# Changing a minibinder against PexRD54

The target is the RxLR effector PexRD54, a WY domain-containing protein from Phytophthora.

Target sequence: MMKTVREYYHDISLVDMIVSAMKASSTEKIAKRMELELFRNWHAVSHKTPDDIFQILELDEAGSMLLASPLLDMWIRYLTAFNKQTPSEKTSIIGTFLKYYDESELSQMIITAKGNTNTEKLASNLEDALSLYKNS

Starting binder: NSSNYSSEEKEKIKKILRAMLKKLKREGFKPDTEERRELIQEFIDYFEKIGEDELKKKAEKFLQ

Folding the sequences together gives this model.
């Protein structure tokens, strides 16, 4: 059965609330604890994989904004926790990206992100991962 | 400048935290681990700090 419009809207709304609360030092601790509770719900209750969450967060529709999105940071934290808890279903960041974006798109995004100090480290890591993926 | 920033941002943050508490209650959140109790205590402490007695009481009900 498909997720209802109301349930979908509530998930996105909570995600936005957490991202907003993380920006203020006075609420960062609350936001991090809320995020862990959300992750527990996604994993233990709703049984969502990192691929499911990528789509729920609409990162598959982010286009050129993918590497700059604060939602990508949240998704990477979820993927990291998921891989630790479920190593038999371990997934990679680059492997997920290549399901939704072709190599040419990703290469261009990486070049652009390397020119921004906020995304430079992520871009460098993705460049390395893409190179390894192409050589495997 | 930081004092003006905090006035409007505090109101926005208050609304966000109120909505978070409502979601926890709707989903049957129970403070059955230390981490969950600490989450509720952080809500309590924040609402006390900003003088929001009714929201503080709502958060405290999770611990009863």
């Amino acid at each position: 059965m498909m997720k209802t419009v109301r349930e979908y809207y509530h998930d996105i709304s909570l995600v936005d609330m957490i991202v907003s609360a993380m920006k203020a030092s006075s609420t960062e601790k609350i936001a991090k604890r809320m995020e862990l509770e959300l992750f527990r719900n996604w994993h233990a209750v709703s049984h969502k994989t990192p691929d499911d969450i990528f789509q729920i967060l609409e990162l598959d529709e982010a286009g050129s904004m993918l590497l700059a999105s604060p939602l990508l940071d949240m998704w990477i934290r979820y993927l990291t926790a998921f891989n630790k808890q479920t190593p038999s279903e371990k997934t990679s960041i680059i492997g997920t990206f290549l399901k939704y974006y072709d190599e040419s798109e990703l290469s261009q995004m990486i070049i652009t992100a390397k020119g921004n100090t906020n995304t430079e480290k992520l871009a460098s890591n993705l460049e390395d991962a893409l190179s390894l993926y192409k050589n495997s | 400048n930081s004092s003006n920033y905090s006035s409007e941002e505090k109101e926005k943050i208050k609304k966000i935290l109120r909505a978070m508490l409502k979601k926890l209650k709707r989903e049957g959140f129970k403070p059955d681990t230390e981490e969950r109790r600490e989450l509720i205590q952080e809500f309590i402490d924040y609402f006390e700090k900003i003088g929001e007695d009714e929201l503080k009481k709502k958060a405290e009900k999770f611990l009863q």

All structures and binding outcomes here are predicted by computation, not measured.

## Round 1: Glu42 to Tyr

Q: Glu42, in the binder's second helix, touches target Ile30 and forms a salt bridge with target Lys29. What does Tyr do here?

A: It is predicted to impair binding, so the start remains the baseline. No reliable complex emerges, perhaps because neutral Tyr cannot replace the charge pair.

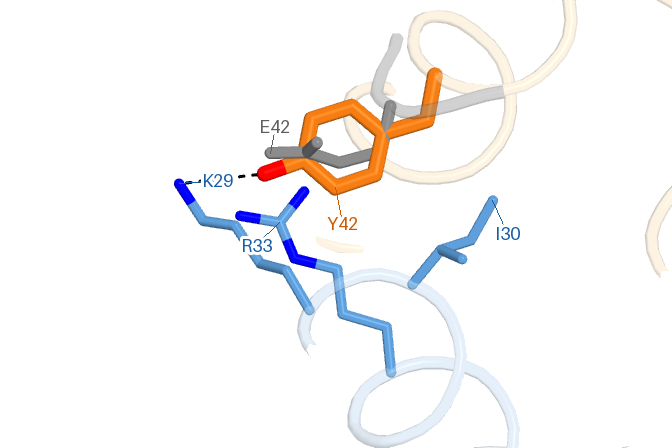
Glu42 to Tyr (old side chain gray, new orange) beside target Lys29, Ile30 and Arg33 (blue). Here and below, any dashes link polar atoms that lie close in one sampled model; the description keeps to bonds found in a majority of the models.

## Round 2: Arg36 to Lys

Q: The binder's second-helix Arg36 forms a salt bridge with target Glu37, near the target's similarly positive Arg40. How does Lys compare?

A: Predicted affinity decreases, and Arg stays. The binder's placement becomes uncertain, suggesting that Arg's reach or forked tip matters beyond its charge.

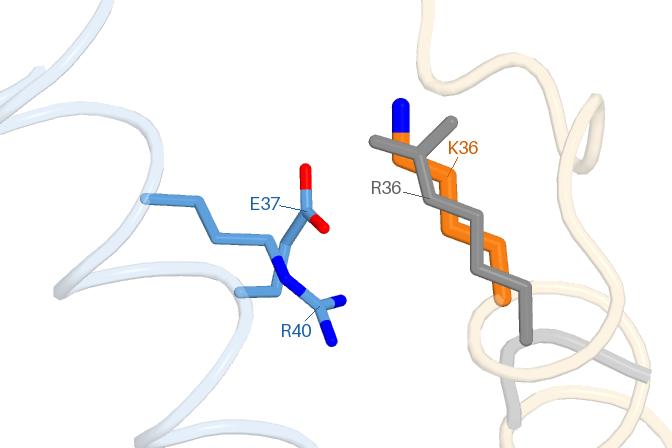
Arg36 to Lys beside target Glu37 and Arg40.

## Round 3: Tyr46 to His

Q: Binder Tyr46, in the second helix, rests against target Thr27 and Ile30. What happens with His?

A: The change is predicted to improve binding and enters the baseline. His keeps the Ile30 contact, binder Tyr5 reaches target Ser26, and binder Glu38 loses its packing against target Arg33. The smaller ring may let neighbours settle differently.

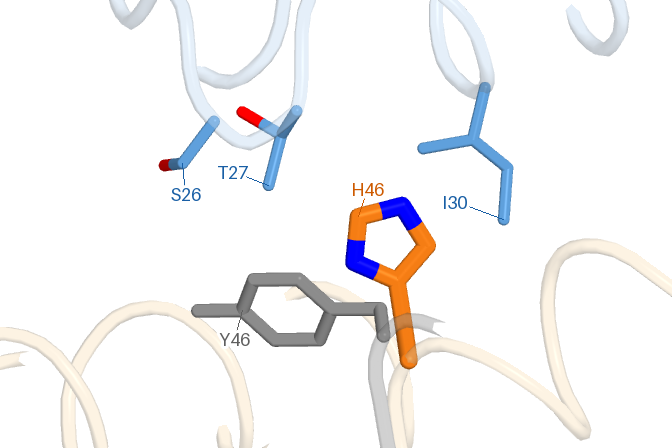
Tyr46 to His beside target Ser26, Thr27 and Ile30.

## Round 4: Arg36 to Glu

Q: Binder Arg36 lies against target Glu37 and pairs with its charge. What if it becomes Glu?

A: Predicted affinity decreases sharply, and the baseline stands. No dependable complex forms, plausibly because the new acid repels Glu37.

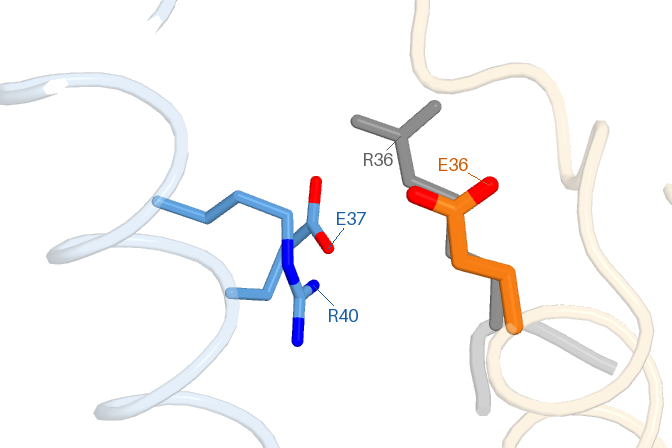
Arg36 to Glu, overlaid on the baseline pose, with target Glu37 and Arg40.

## Round 5: Glu9 to Asn, Leu24 to Met

Q: In the binder's first helix, Glu9 has no lasting target contact, while Leu24 meets target Met34. How do Asn9 and Met24 fare?

A: The pair is inferior by the score and is dropped. Met24 still meets Met34, and contacts appear elsewhere, including binder Ile13 with target Ala24. The contacts do not explain the decline.

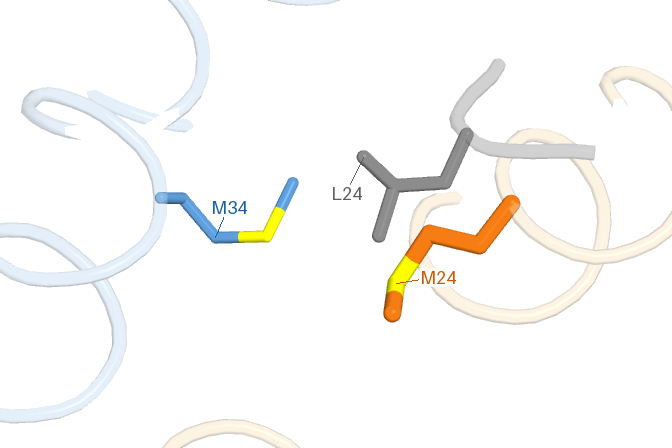
Leu24 to Met beside target Met34.

## Round 6: Ile13 to Gln, Leu39 to Tyr

Q: The binder's first-helix Ile13 touches target Thr27, and its second-helix Leu39 touches target Arg33 and Met34. What follows from Gln13 and Tyr39?

A: Together they are predicted to impair binding greatly, and neither stays. The binder has no reliable placement. Added polarity at 13 or bulk at 39 could be responsible.

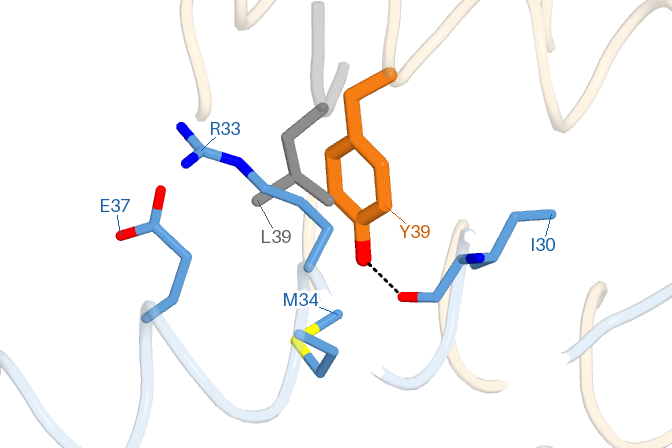
Leu39 to Tyr beside target Ile30, Arg33, Met34 and Glu37.

## Round 7: Glu42 to Gln

Q: Binder Glu42 now forms salt bridges with target Lys29 and Arg33 and touches target Ile30. What does Gln do?

A: Predicted affinity decreases steeply, so Glu remains. The complex becomes uncertain. Since Gln is similarly shaped but neutral, the negative charge probably matters.

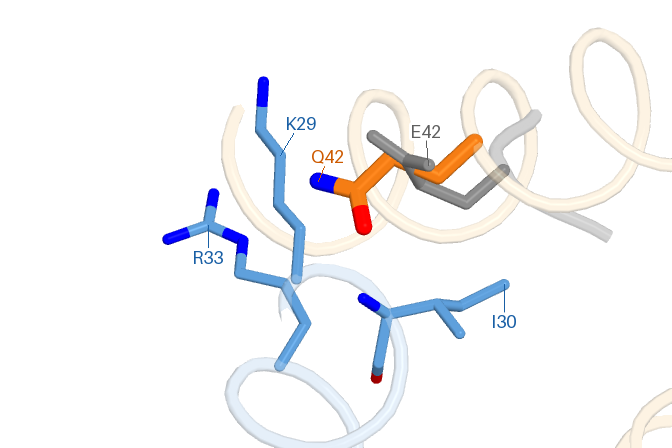
Glu42 to Gln beside target Lys29, Ile30 and Arg33.

## Round 8: Arg36 to Tyr

Q: What if binder Arg36, the partner of target Glu37, becomes Tyr?

A: This is inferior by the score and is set aside. Tyr finds no steady partner and the binder shifts, losing contacts such as its Leu24 with target Met34. The salt bridge may help position the helices.

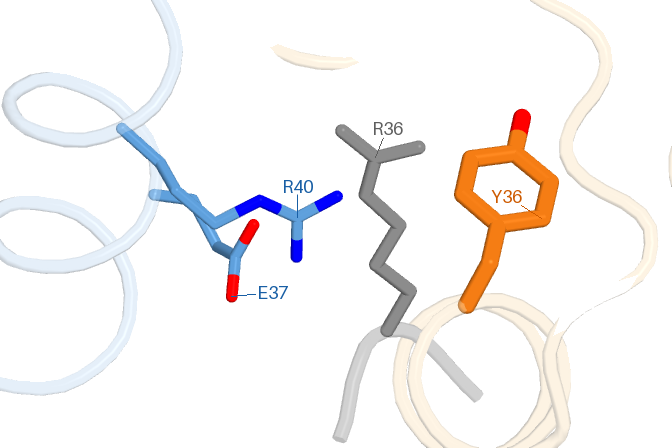
Arg36 to Tyr beside target Glu37 and Arg40.

## Round 9: Phe29 to Leu, Glu38 to Ser

Q: The binder's loop residue Phe29 leans on target Glu37, and its second-helix Glu38 pairs with target Arg33. How do Leu29 and Ser38 compare?

A: They are predicted to impair binding severely and are dropped. Leu only grazes target Glu37 and Arg40, while Ser hydrogen-bonds to Arg33. Reduced packing, the lost salt bridge or both may be responsible.

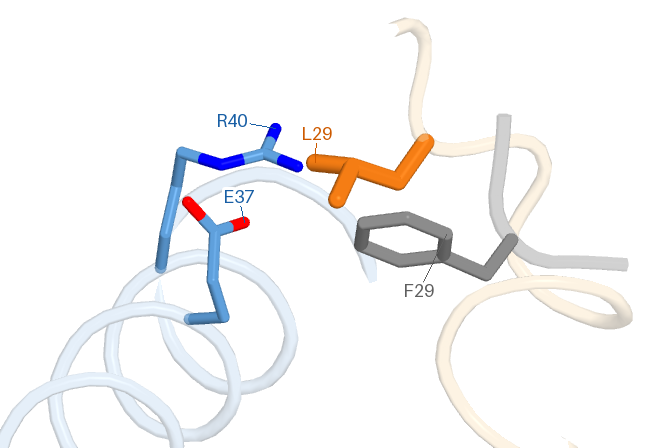
Phe29 to Leu beside target Glu37 and Arg40.

## Round 10: Phe29 to Gln

Q: What happens when binder Phe29 alone, lying against target Glu37, becomes Gln?

A: Predicted affinity is about the same, and Phe stays. The binder shifts: Gln meets target Val45, and binder Glu9 hydrogen-bonds to target Ser26, while binder Lys23 leaves target Leu14. Gains and losses may cancel.

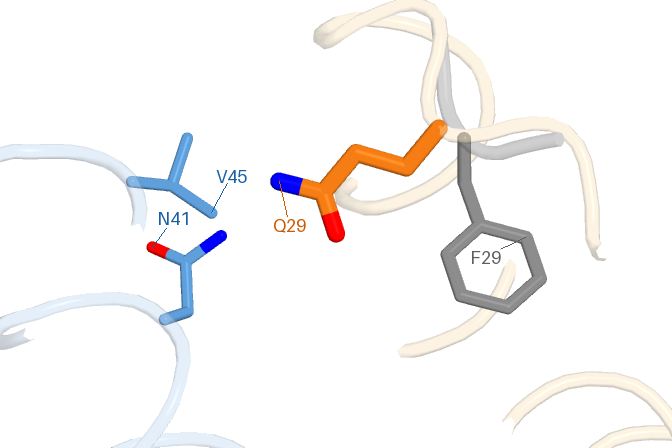
Phe29 to Gln, with the old binder overlaid on the new pose, beside target Asn41 and Val45.

## Round 11: Leu17 to Arg, Leu24 to Arg

Q: The binder's first-helix Leu17 and Leu24 touch target Ile30 and Met34, respectively. What if both become Arg?

A: The variant is far inferior by the score, leaving the baseline intact. No trustworthy complex results, probably because burying charge against nonpolar side chains is costly, though neither change is tested alone.

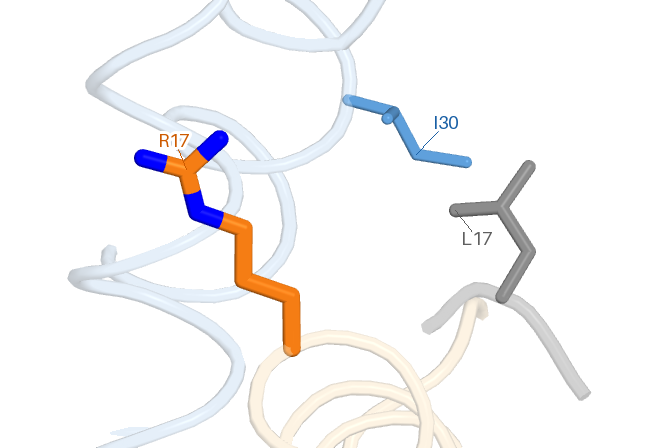
Leu17 to Arg, overlaid on the baseline pose, with target Ile30.

## Round 12: Lys22 to Asp, His46 to Tyr

Q: The binder's first-helix Lys22 has no steady target partner, and its His46 touches target Ile30. What do Asp22 and Tyr46 do?

A: Predicted binding is essentially unchanged, and neither is kept. Asp makes no lasting contact, while Tyr touches target Ser26, Thr27 and Ile30. Given round 3, Asp might offset a cost of restoring Tyr.

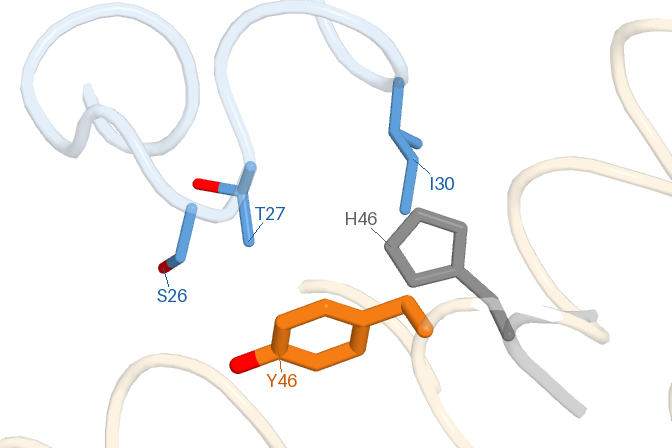
His46 to Tyr beside target Ser26, Thr27 and Ile30.

## Round 13: Arg36 to Asp

Q: Binder Arg36 pairs with target Glu37 but sits near target Arg40. How does Asp fare?

A: Predicted affinity decreases greatly, so Arg remains. As with Glu, placement is uncertain. Repulsion from Glu37 likely outweighs any attraction to Arg40.

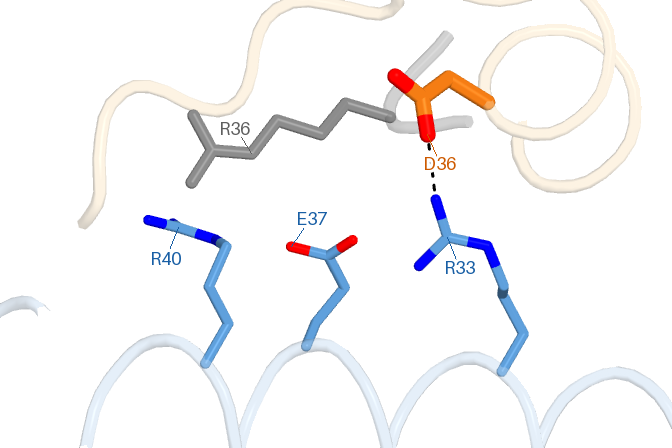
Arg36 to Asp beside target Arg33, Glu37 and Arg40.

## Round 14: Leu24 to Ile

Q: Binder Leu24 sits against target Met34. What does its isomer Ile do?

A: It is predicted to impair binding and is dropped. The contacts stay the same and offer no explanation. Branching nearer the backbone may suit the helix less well.

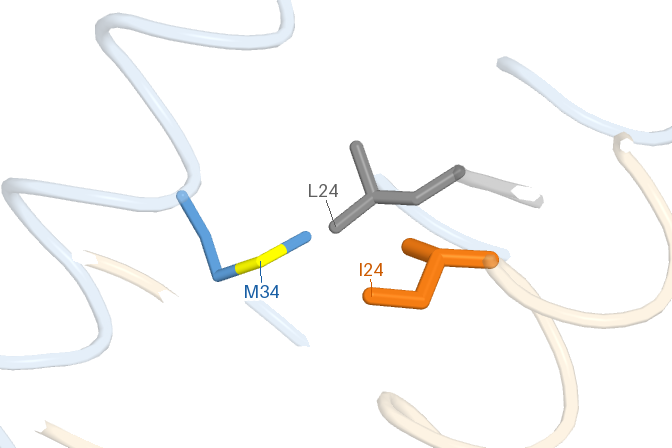
Leu24 to Ile beside target Met34.

## Round 15: Ala19 to Gly, Lys22 to Asp

Q: In the binder's first helix, Ala19 touches target Met17, while Lys22 lacks a steady partner. How do Gly19 and Asp22 compare?

A: Predicted affinity increases, and both join the baseline. Gly only brushes Met17, and Asp has no lasting contact. Target Thr27 now meets binder Leu17 instead of Ile13, among other rearrangements. The contacts give no clear reason, and neither change can be credited alone.

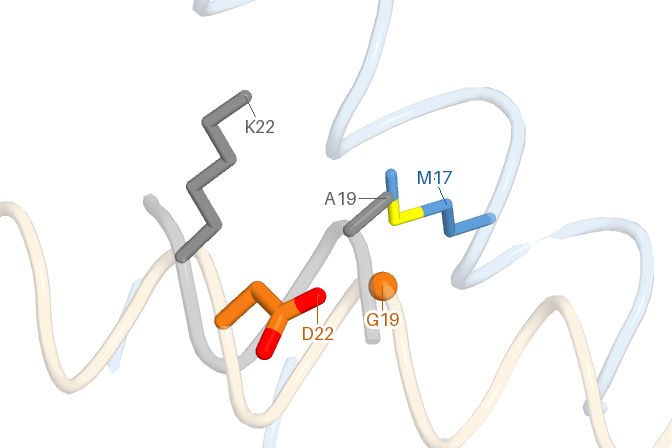
Ala19 to Gly and Lys22 to Asp, with target Met17.

## Round 16: Leu17 to His

Q: Binder Leu17 now touches target Thr27 and Ile30. What happens with His?

A: It is far inferior by the score, so Leu stays. His keeps both contacts, but binder Ile16 loses target Met17. A polar ring probably suits nonpolar Ile30 poorly.

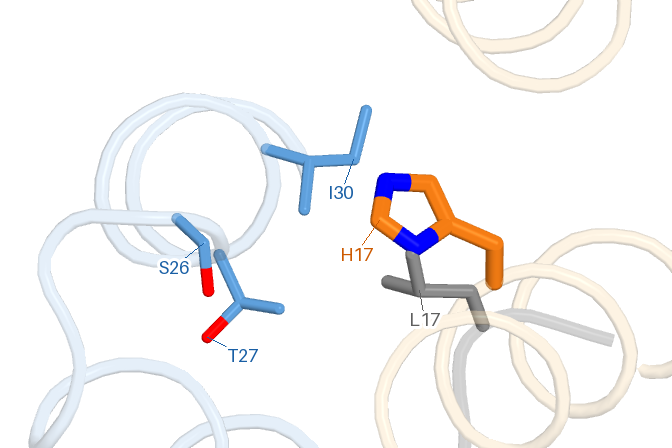
Leu17 to His beside target Ser26, Thr27 and Ile30.

## Round 17: Lys23 to Tyr

Q: The binder's first-helix Lys23 lies against target Leu14. What does Tyr do?

A: It is predicted to improve binding and enters the baseline. Tyr keeps Leu14 and hydrogen-bonds to target Asn41. Binder Met20 also reaches Leu14, although binder His46 loses some packing. A ring bearing a hydroxyl seems to suit this partly nonpolar, partly polar site.

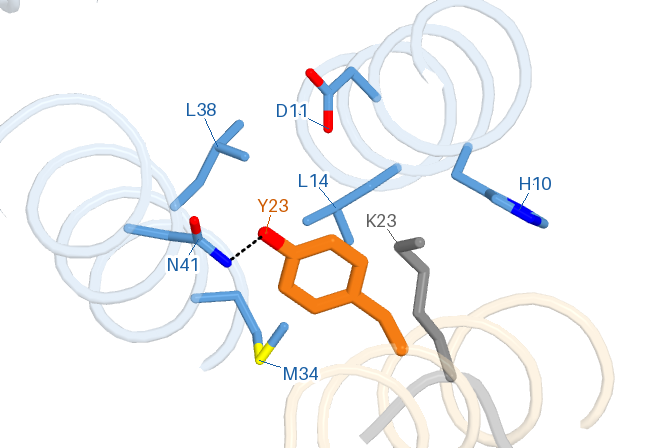
Lys23 to Tyr among target His10, Asp11, Leu14, Met34, Leu38 and Asn41.

## What the predictions favor

The best design overall, from round 17, is far superior to the start by the score. It carries Ala19 to Gly, Lys22 to Asp, Lys23 to Tyr and Tyr46 to His, and its interface is confidently modelled.

Final binder: NSSNYSSEEKEKIKKILRGMLDYLKREGFKPDTEERRELIQEFIDHFEKIGEDELKKKAEKFLQ

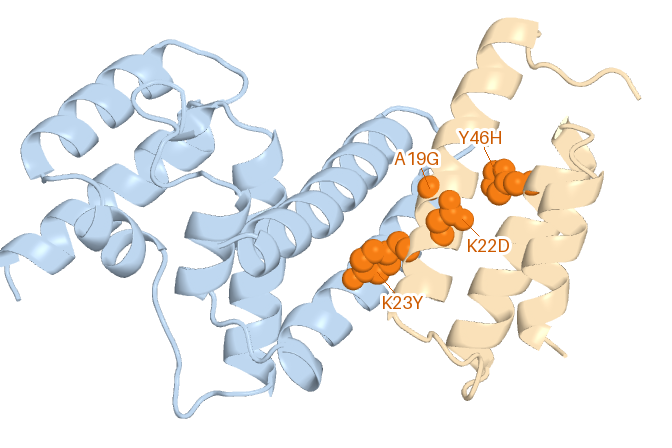
The final complex, with the target pale blue, the binder pale orange and side chains differing from the start as orange spheres.

The predictions favor a nonpolar binder face, with Ile16, Leu17, Met20, Leu24, Leu39 and Phe43 covering target Leu14, Met17, Ile18, Ile30 and Met34. Around it, they favor binder Arg36 opposite target Glu37, and binder Glu42 opposite target Lys29 and Arg33. Tyr suits binder position 23, where it combines packing with a hydrogen bond, and His suits position 46, although its advantage is less clear-cut.

On the binder, the predictions argue against replacing Arg36, especially with an acid, neutralizing Glu42, or putting a polar side chain at 17. At 24 they prefer Leu even to Ile, so being nonpolar is not enough, and shape appears to count too.